Interviewer: The target is a hydrolase from Bacillaceae.

Target sequence: MRREECEDCRKKSESKHRCKGCACDQFRKLSTNTEVDLFLSGGTILEDLVFVNFDEKNCCAFFNSEREGGQLIVVDCQFVQAIGFEAD

Starting minibinder sequence: SSETAKHVFAFLKNKVAAASLERFEHFAKNSIKDIRTGADFMVKVHGEDREEVERLRDEAVRAVEEIARRKRERVARQ

Backbone model:
């Protein structure tokens, strides 16, 4: 992030302006293989997801769905209203 | 380069490597589909470098196919 000062907020090299919200902050910290449920804007609930990776530049969080035999799902972190964590 | 592709494809390959001998064909089929779909998404929507993503895609598909081949041989010996 040190280039922020030189390239400043006018440049698109930093996605800080797009990836705002509690869920985005959590996805930055999550480990691969963390199991979650996602509560999306509009009321959709995605259950039994396994976190794969967060592409912060594009605000895209990648999950594998344990439902339907394993499907890759891409979610815009800014549209996630809540995250349910699985208890071990 | 494409850090996202490396992480996603490694995850999908590892799912096949960890799959049981009873289910590995199902996981292999799904992972190959997802690798190809994910690669297309990364290039066409995210604008990632096509040559690099497609190279990583092909490497990952070949790795999944090799894992499945080895598991198939193990089943055949039982």

Designer: Every structure and binding effect here is a computed prediction, not a laboratory measurement.

Interviewer: Binder Asn30, on helix 2, hydrogen-bonds to the backbone of target Gly69. How does N30Y affect the bound state?

Designer: It is predicted to be destabilised, so the starting design stays. No reliable pose emerges, but a bulky ring may be unable to reproduce the small amide's bond to this target loop.

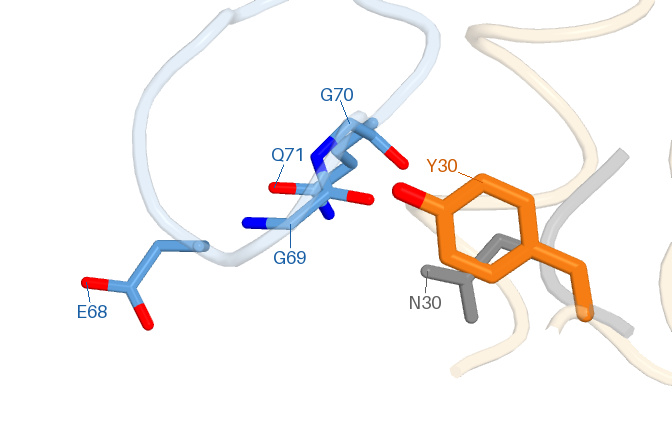
N30Y laid onto the earlier pose, with the old side chain gray, the new one orange, and target Glu68, Gly69, Gly70 and Gln71 blue. Dashes in these pictures mark polar contacts in a single prediction; some don't hold up in repeat predictions, and the text doesn't count them.

Interviewer: Binder Lys15, on helix 1, hydrogen-bonds to target Asn64 and forms a salt bridge with Glu66. Binder His46, on helix 2, hydrogen-bonds to target Asn58 and touches Cys60. How does K15L with H46S rank against the start?

Designer: The start is predicted to bind more strongly. The new contacts are uncertain; lost polar interactions at either position could be responsible.

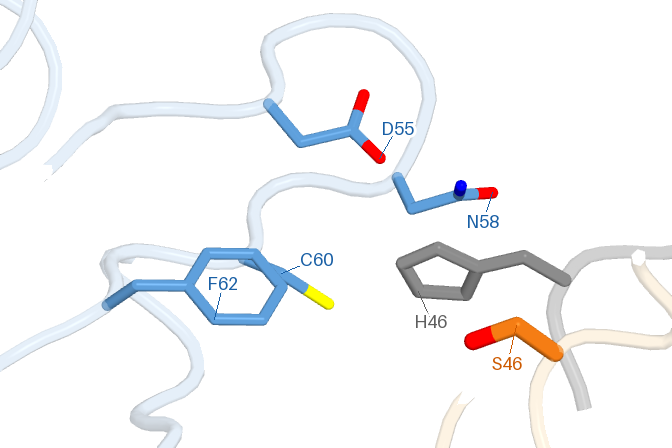
H46S beside target Asp55, Asn58, Cys60 and Phe62.

Interviewer: Binder Phe11, on helix 1, rests against target Thr32, Val50, Val52 and Asn64. Does the F11S variant bind less or more avidly?

Designer: Less avidly, in the prediction. Its placement is unresolved, but serine is probably too small and polar to cover the valines on the target's strands.

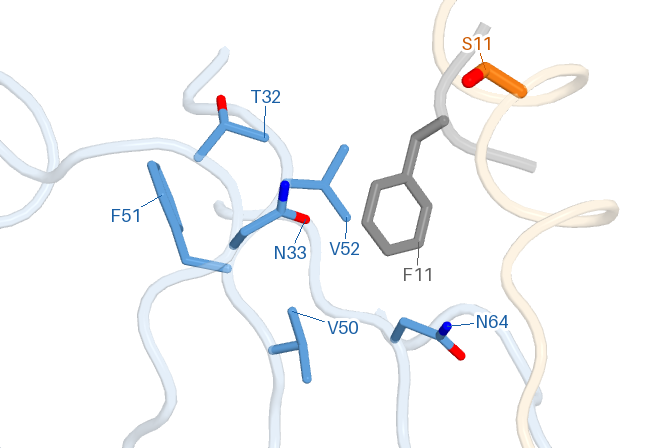
F11S beside target Thr32, Val50, Val52 and Asn64.

Interviewer: F11Y changes that same ring, while M42L replaces a helix 2 methionine touching target Phe62. Is the pair beneficial?

Designer: No, it is computed to be detrimental, with no dependable pose. The added hydroxyl may be awkward to bury, or branched leucine may fit less well than flexible methionine.

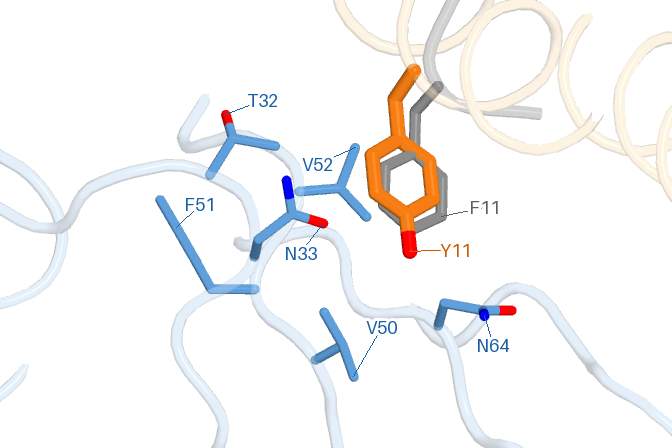
F11Y beside target Thr32, Val50, Val52 and Asn64.

Interviewer: Binder His7, on helix 1, touches target Asn53, and binder His26, on helix 2, hydrogen-bonds to the backbone of target Gly69. Is binding diminished by H7N with H26K?

Designer: No, predicted binding is enhanced, and both substitutions carry forward. Binder Asn7 adds a hydrogen bond to target Asn53, binder Lys26 lies against target Glu68, and binder Phe27 now meets target Gly69, though binder Lys15 loses its salt bridge. Amide pairing and a positive charge near an acidic loop could each help.

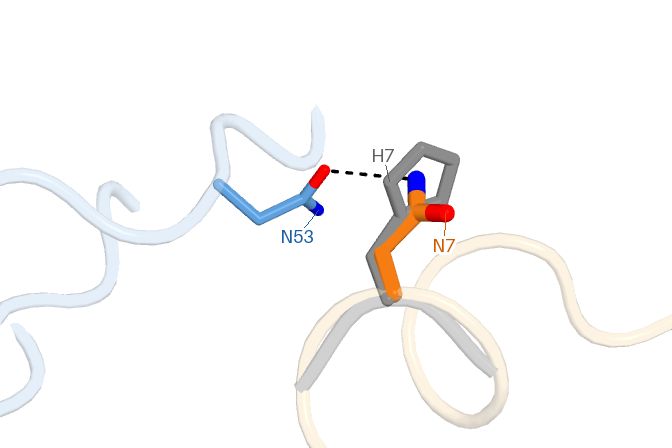
H7N beside target Asn53.

Interviewer: Binder Asn30 now bonds to the backbone of target Glu68, and binder Phe41, on helix 2, touches target Val74. What do N30Y and F41V together do to the bound state?

Designer: They greatly destabilise it in the model, leaving the contacts unclear. N30Y is already unfavourable alone, and the smaller valine may also leave a hydrophobic gap.

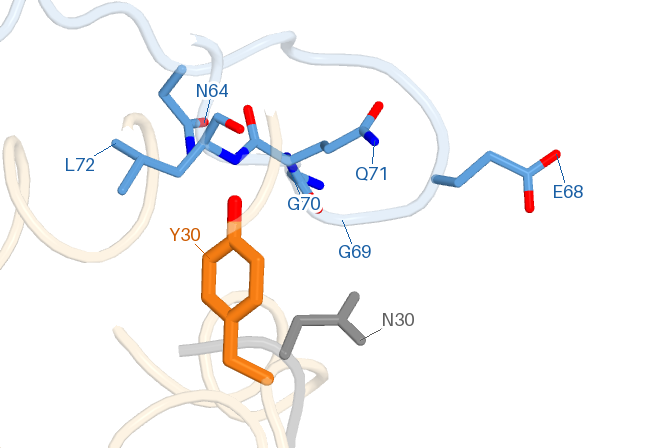
N30Y overlaid on the earlier pose, near target Glu68, Gly69 and Gly70.

Interviewer: Binder Thr4, on helix 1, touches target Asp55 and Phe62, while binder Phe11 covers target Val50 and Val52. Which binds more strongly, T4H with F11L or the best design so far?

Designer: The best design so far, by a wide predicted margin. The variant cannot be placed reliably. Histidine may crowd threonine's site, and leucine lacks phenylalanine's broad, flat face.

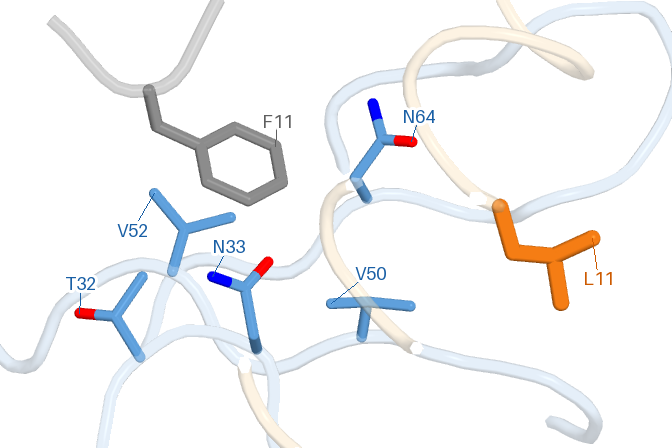
F11L overlaid on the earlier pose, near target Thr32, Val50, Val52 and Asn64.

Interviewer: T4V changes that threonine too, and V8M replaces a helix 1 valine nestled against target Phe62 and Leu72. Is binding less or more avid?

Designer: It is expected to be far less avid, with no clear arrangement. Valine removes a hydroxyl near target Asp55, and methionine may be too long for position 8; either could matter.

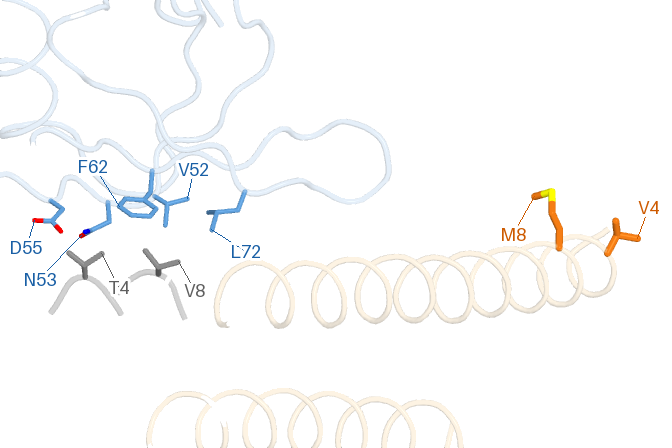
V8M and T4V overlaid on the earlier pose, near target Asp55, Phe62 and Leu72.

Interviewer: Binder Asn7 and Lys15 hydrogen-bond to target Asn53 and Asn64, respectively. Can N7Y with K15T be regarded as beneficial?

Designer: No, the prediction is that it is detrimental. The geometry is uncertain, but tyrosine may disrupt the amide pairing, and threonine may fall short of target Asn64.

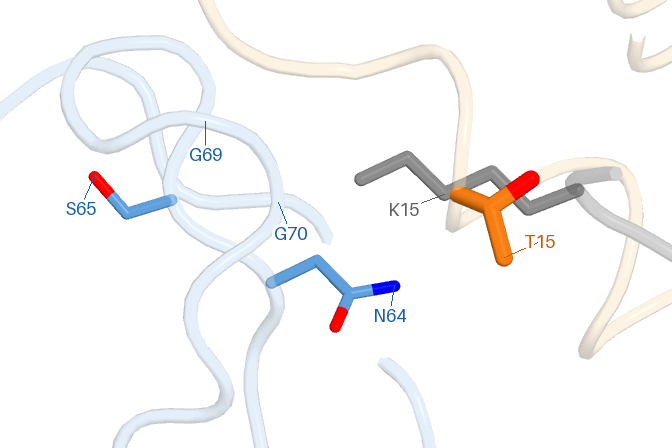
K15T beside target Asn64, Ser65, Gly69 and Gly70.

Interviewer: Binder Leu12, on helix 1, grazes target Asn64, and binder Glu48, in a loop, sits near the similarly charged target Asp55. Do L12Q and E48Y diminish binding?

Designer: Yes, predicted binding is sharply diminished, and no trustworthy pose results. The old contacts don't explain this, since removing a repulsion might be expected to help.

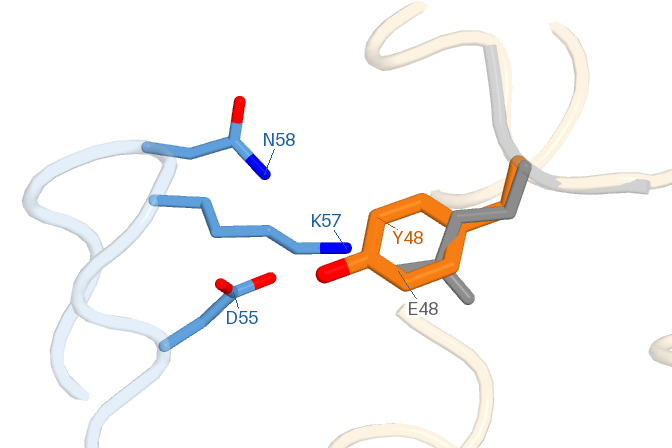
E48Y overlaid on the earlier pose, near target Asp55, Lys57 and Asn58.

Interviewer: L12E changes the same leucine, while N30Q lengthens the amide bonded to the backbone of target Glu68. How would you characterise their impact on the bound state?

Designer: It is strongly destabilised in the model, with contacts unresolved. An extra methylene could misalign the backbone bond, or the new negative charge could be unwelcome near the target's acidic loop.

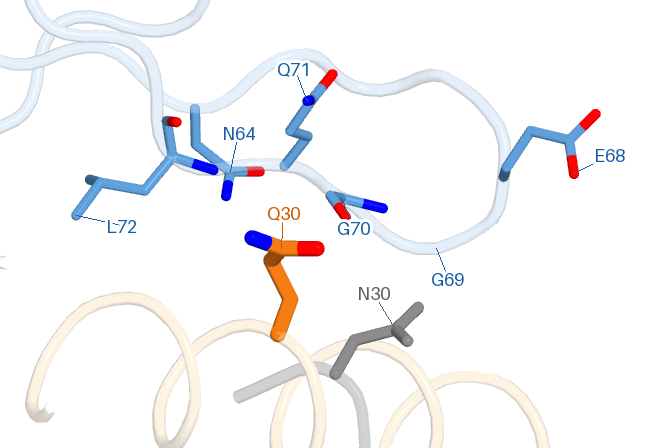
N30Q overlaid on the earlier pose, near target Glu68, Gly69 and Gly70.

Interviewer: Binder Val8 contacts target Phe62 and Leu72, and binder Gly38, on helix 2, just brushes that leucine. How does V8D with G38E rank against the best design so far?

Designer: The variant is predicted to bind far more weakly. It has no convincing pose, but both substitutions would put carboxylates near hydrophobic surface, where shedding their water is probably costly.

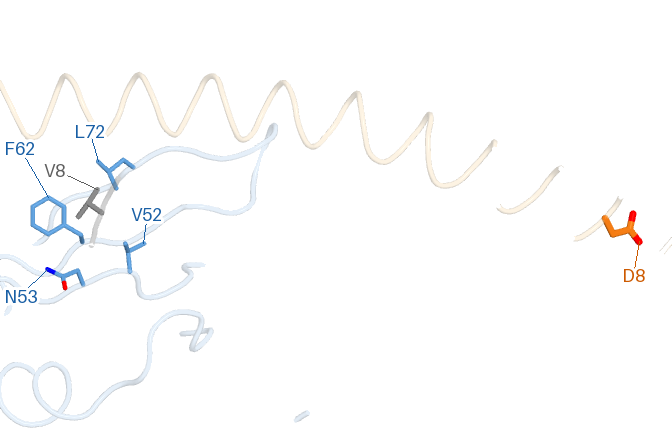
V8D overlaid on the earlier pose, near target Val52, Asn53, Phe62 and Leu72.

Interviewer: Binder His46 still hydrogen-bonds to target Asn58 and touches Cys60. Does the H46M variant bind less or more avidly?

Designer: Far more avidly, by prediction, and it becomes the best design so far. Binder Met46 gives up the hydrogen bond but lies against target Asp55, Asn58, Cys60 and Phe62, while binder Phe41 gains contact with target Cys60. A long, flexible, nonpolar chain probably fills this site better than histidine, which the short serine in the earlier pair is unlikely to do.

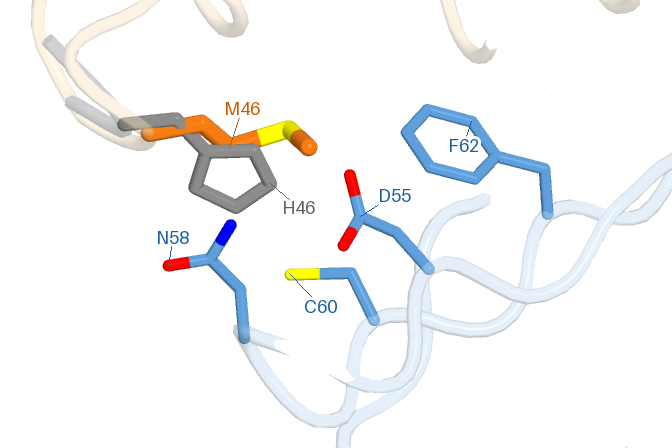
H46M beside target Asp55, Asn58, Cys60 and Phe62.

Interviewer: At the binder's N-terminus, Ser1 bonds through its backbone to target Asp55. Binder Thr4 also hydrogen-bonds to that aspartate and touches target Phe62. Is S1D with T4N beneficial?

Designer: No, it is modelled as highly detrimental. Binder Asp1 makes no lasting contact, and binder Asn4 bonds to target Asn53 instead. Losing both bonds to target Asp55 is a plausible cause, though the substitutions' effects can't be separated.

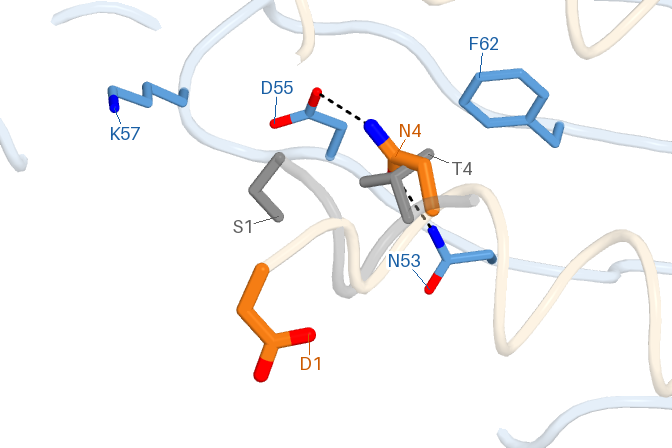
T4N and S1D with target Asn53, Asp55, Lys57 and Phe62.

Interviewer: Binder Lys15 now only skims target Asn64 and Gly69, and binder Phe27, on helix 2, touches that glycine. Is binding diminished by K15Y with F27V?

Designer: No, it is predicted to be enhanced, and both are kept. Binder Tyr15 spreads across target Asn64, Glu66, Gly69 and Gly70, while binder Val27 retains the glycine contact. Glycines leave the backbone exposed, which may suit a flat ring, though the valine could contribute too.

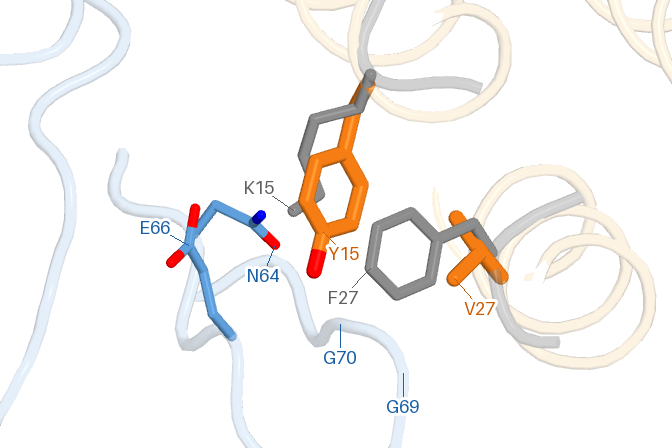
K15Y and F27V beside target Asn64, Glu66, Gly69 and Gly70.

Interviewer: Binder Thr4 still bonds to target Asp55 and touches Phe62. What does T4H alone do to the bound state?

Designer: The computed bound state is greatly destabilised, so here histidine needs no second substitution to do harm. The pose is uncertain, but the site seems to favour a compact side chain with a hydroxyl, consistent with the valine and asparagine variants.

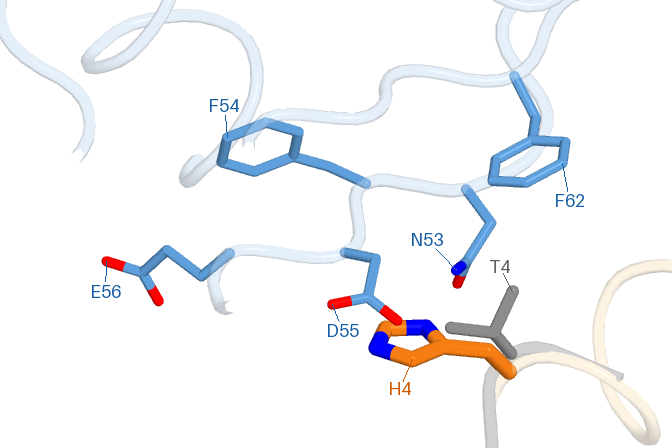
T4H overlaid on the earlier pose, near target Asn53, Asp55 and Phe62.

Interviewer: On helix 2, binder Asp34 touches target Gln71 and Leu72 and bonds to the latter's backbone, while binder Lys44 has no consistent target contact. How does D34N with K44N rank against the best design so far?

Designer: Their predicted binding is about equivalent, so neither substitution is kept. Binder Asn34 retains those contacts and adds a bond to the backbone of target Gly70; binder Asn44 remains unengaged. An extra hydrogen bond need not bring a net gain.

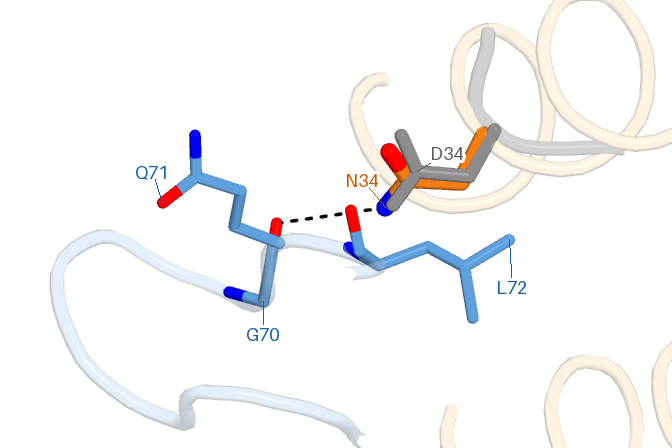
D34N beside target Gly70, Gln71 and Leu72.

Interviewer: Binder Lys26 now forms a salt bridge with target Glu68 and touches Gly69, while binder Met46 sits among target Asp55, Asn58, Cys60 and Phe62. Does K26N with M46E bind less or more avidly?

Designer: Far less avidly, according to the model. Binder Asn26 loses its hold on the loop. Binder Glu46 touches target Asn58 but brings negative charge near Asp55, and binder Met42 loses contact with target Phe62. Repulsion, reduced packing and the missing salt bridge may all contribute.

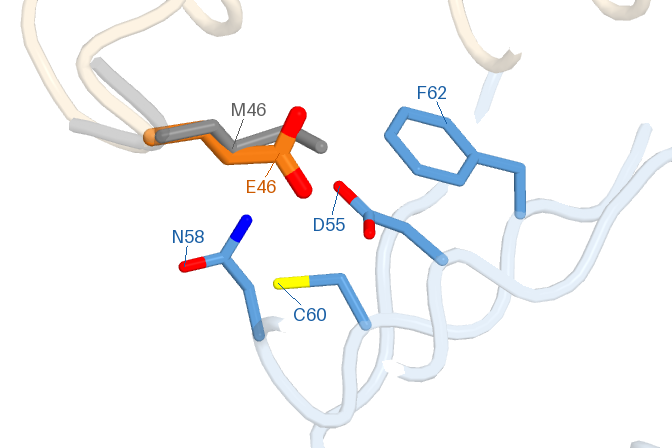
M46E beside target Asp55, Asn58, Cys60 and Phe62.

Interviewer: Which design ranks best overall?

Designer: The one carrying H7N, K15Y, H26K, F27V and H46M. It is predicted to bind far better than the start, with a confidently modelled interface.

Its sequence: SSETAKNVFAFLKNYVAAASLERFEKVAKNSIKDIRTGADFMVKVMGEDREEVERLRDEAVRAVEEIARRKRERVARQ

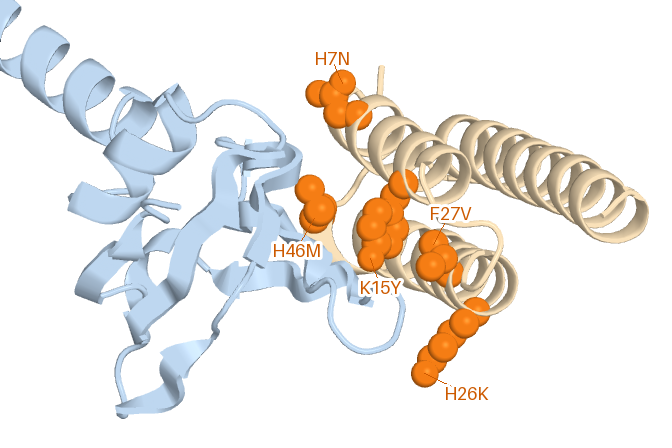
The whole final complex, with the target pale blue, the binder pale orange and side chains that differ from the start as orange spheres.

Interviewer: What does this target want from a binder?

Designer: The predictions favour nonpolar cover for its strands: binder Phe11 over target Val50 and Val52, compact binder Val8 against target Phe62 and Leu72, and binder Phe41, Met42 and Met46 around target Phe62. Methionine at position 46 is the only gain traced to a single substitution.

Around that core they favour small hydrogen-bonding side chains: binder Thr4 for target Asp55, binder Asn7 for target Asn53, and binder Asn30 and Asp34 for the target's backbone, with asparagine apparently tolerated at 34. Along the target loop from Glu66 to Gly70, they favour binder Tyr15, Lys26 and Val27, although these, like Asn7, are supported only by paired substitutions.

They disfavour histidine at binder position 4, serine at 11 and tyrosine at 30. Paired substitutions also suggest keeping phenylalanine at 11 and avoiding acidic side chains at 8, 38 and 46, near the target's hydrophobic surface or its Asp55.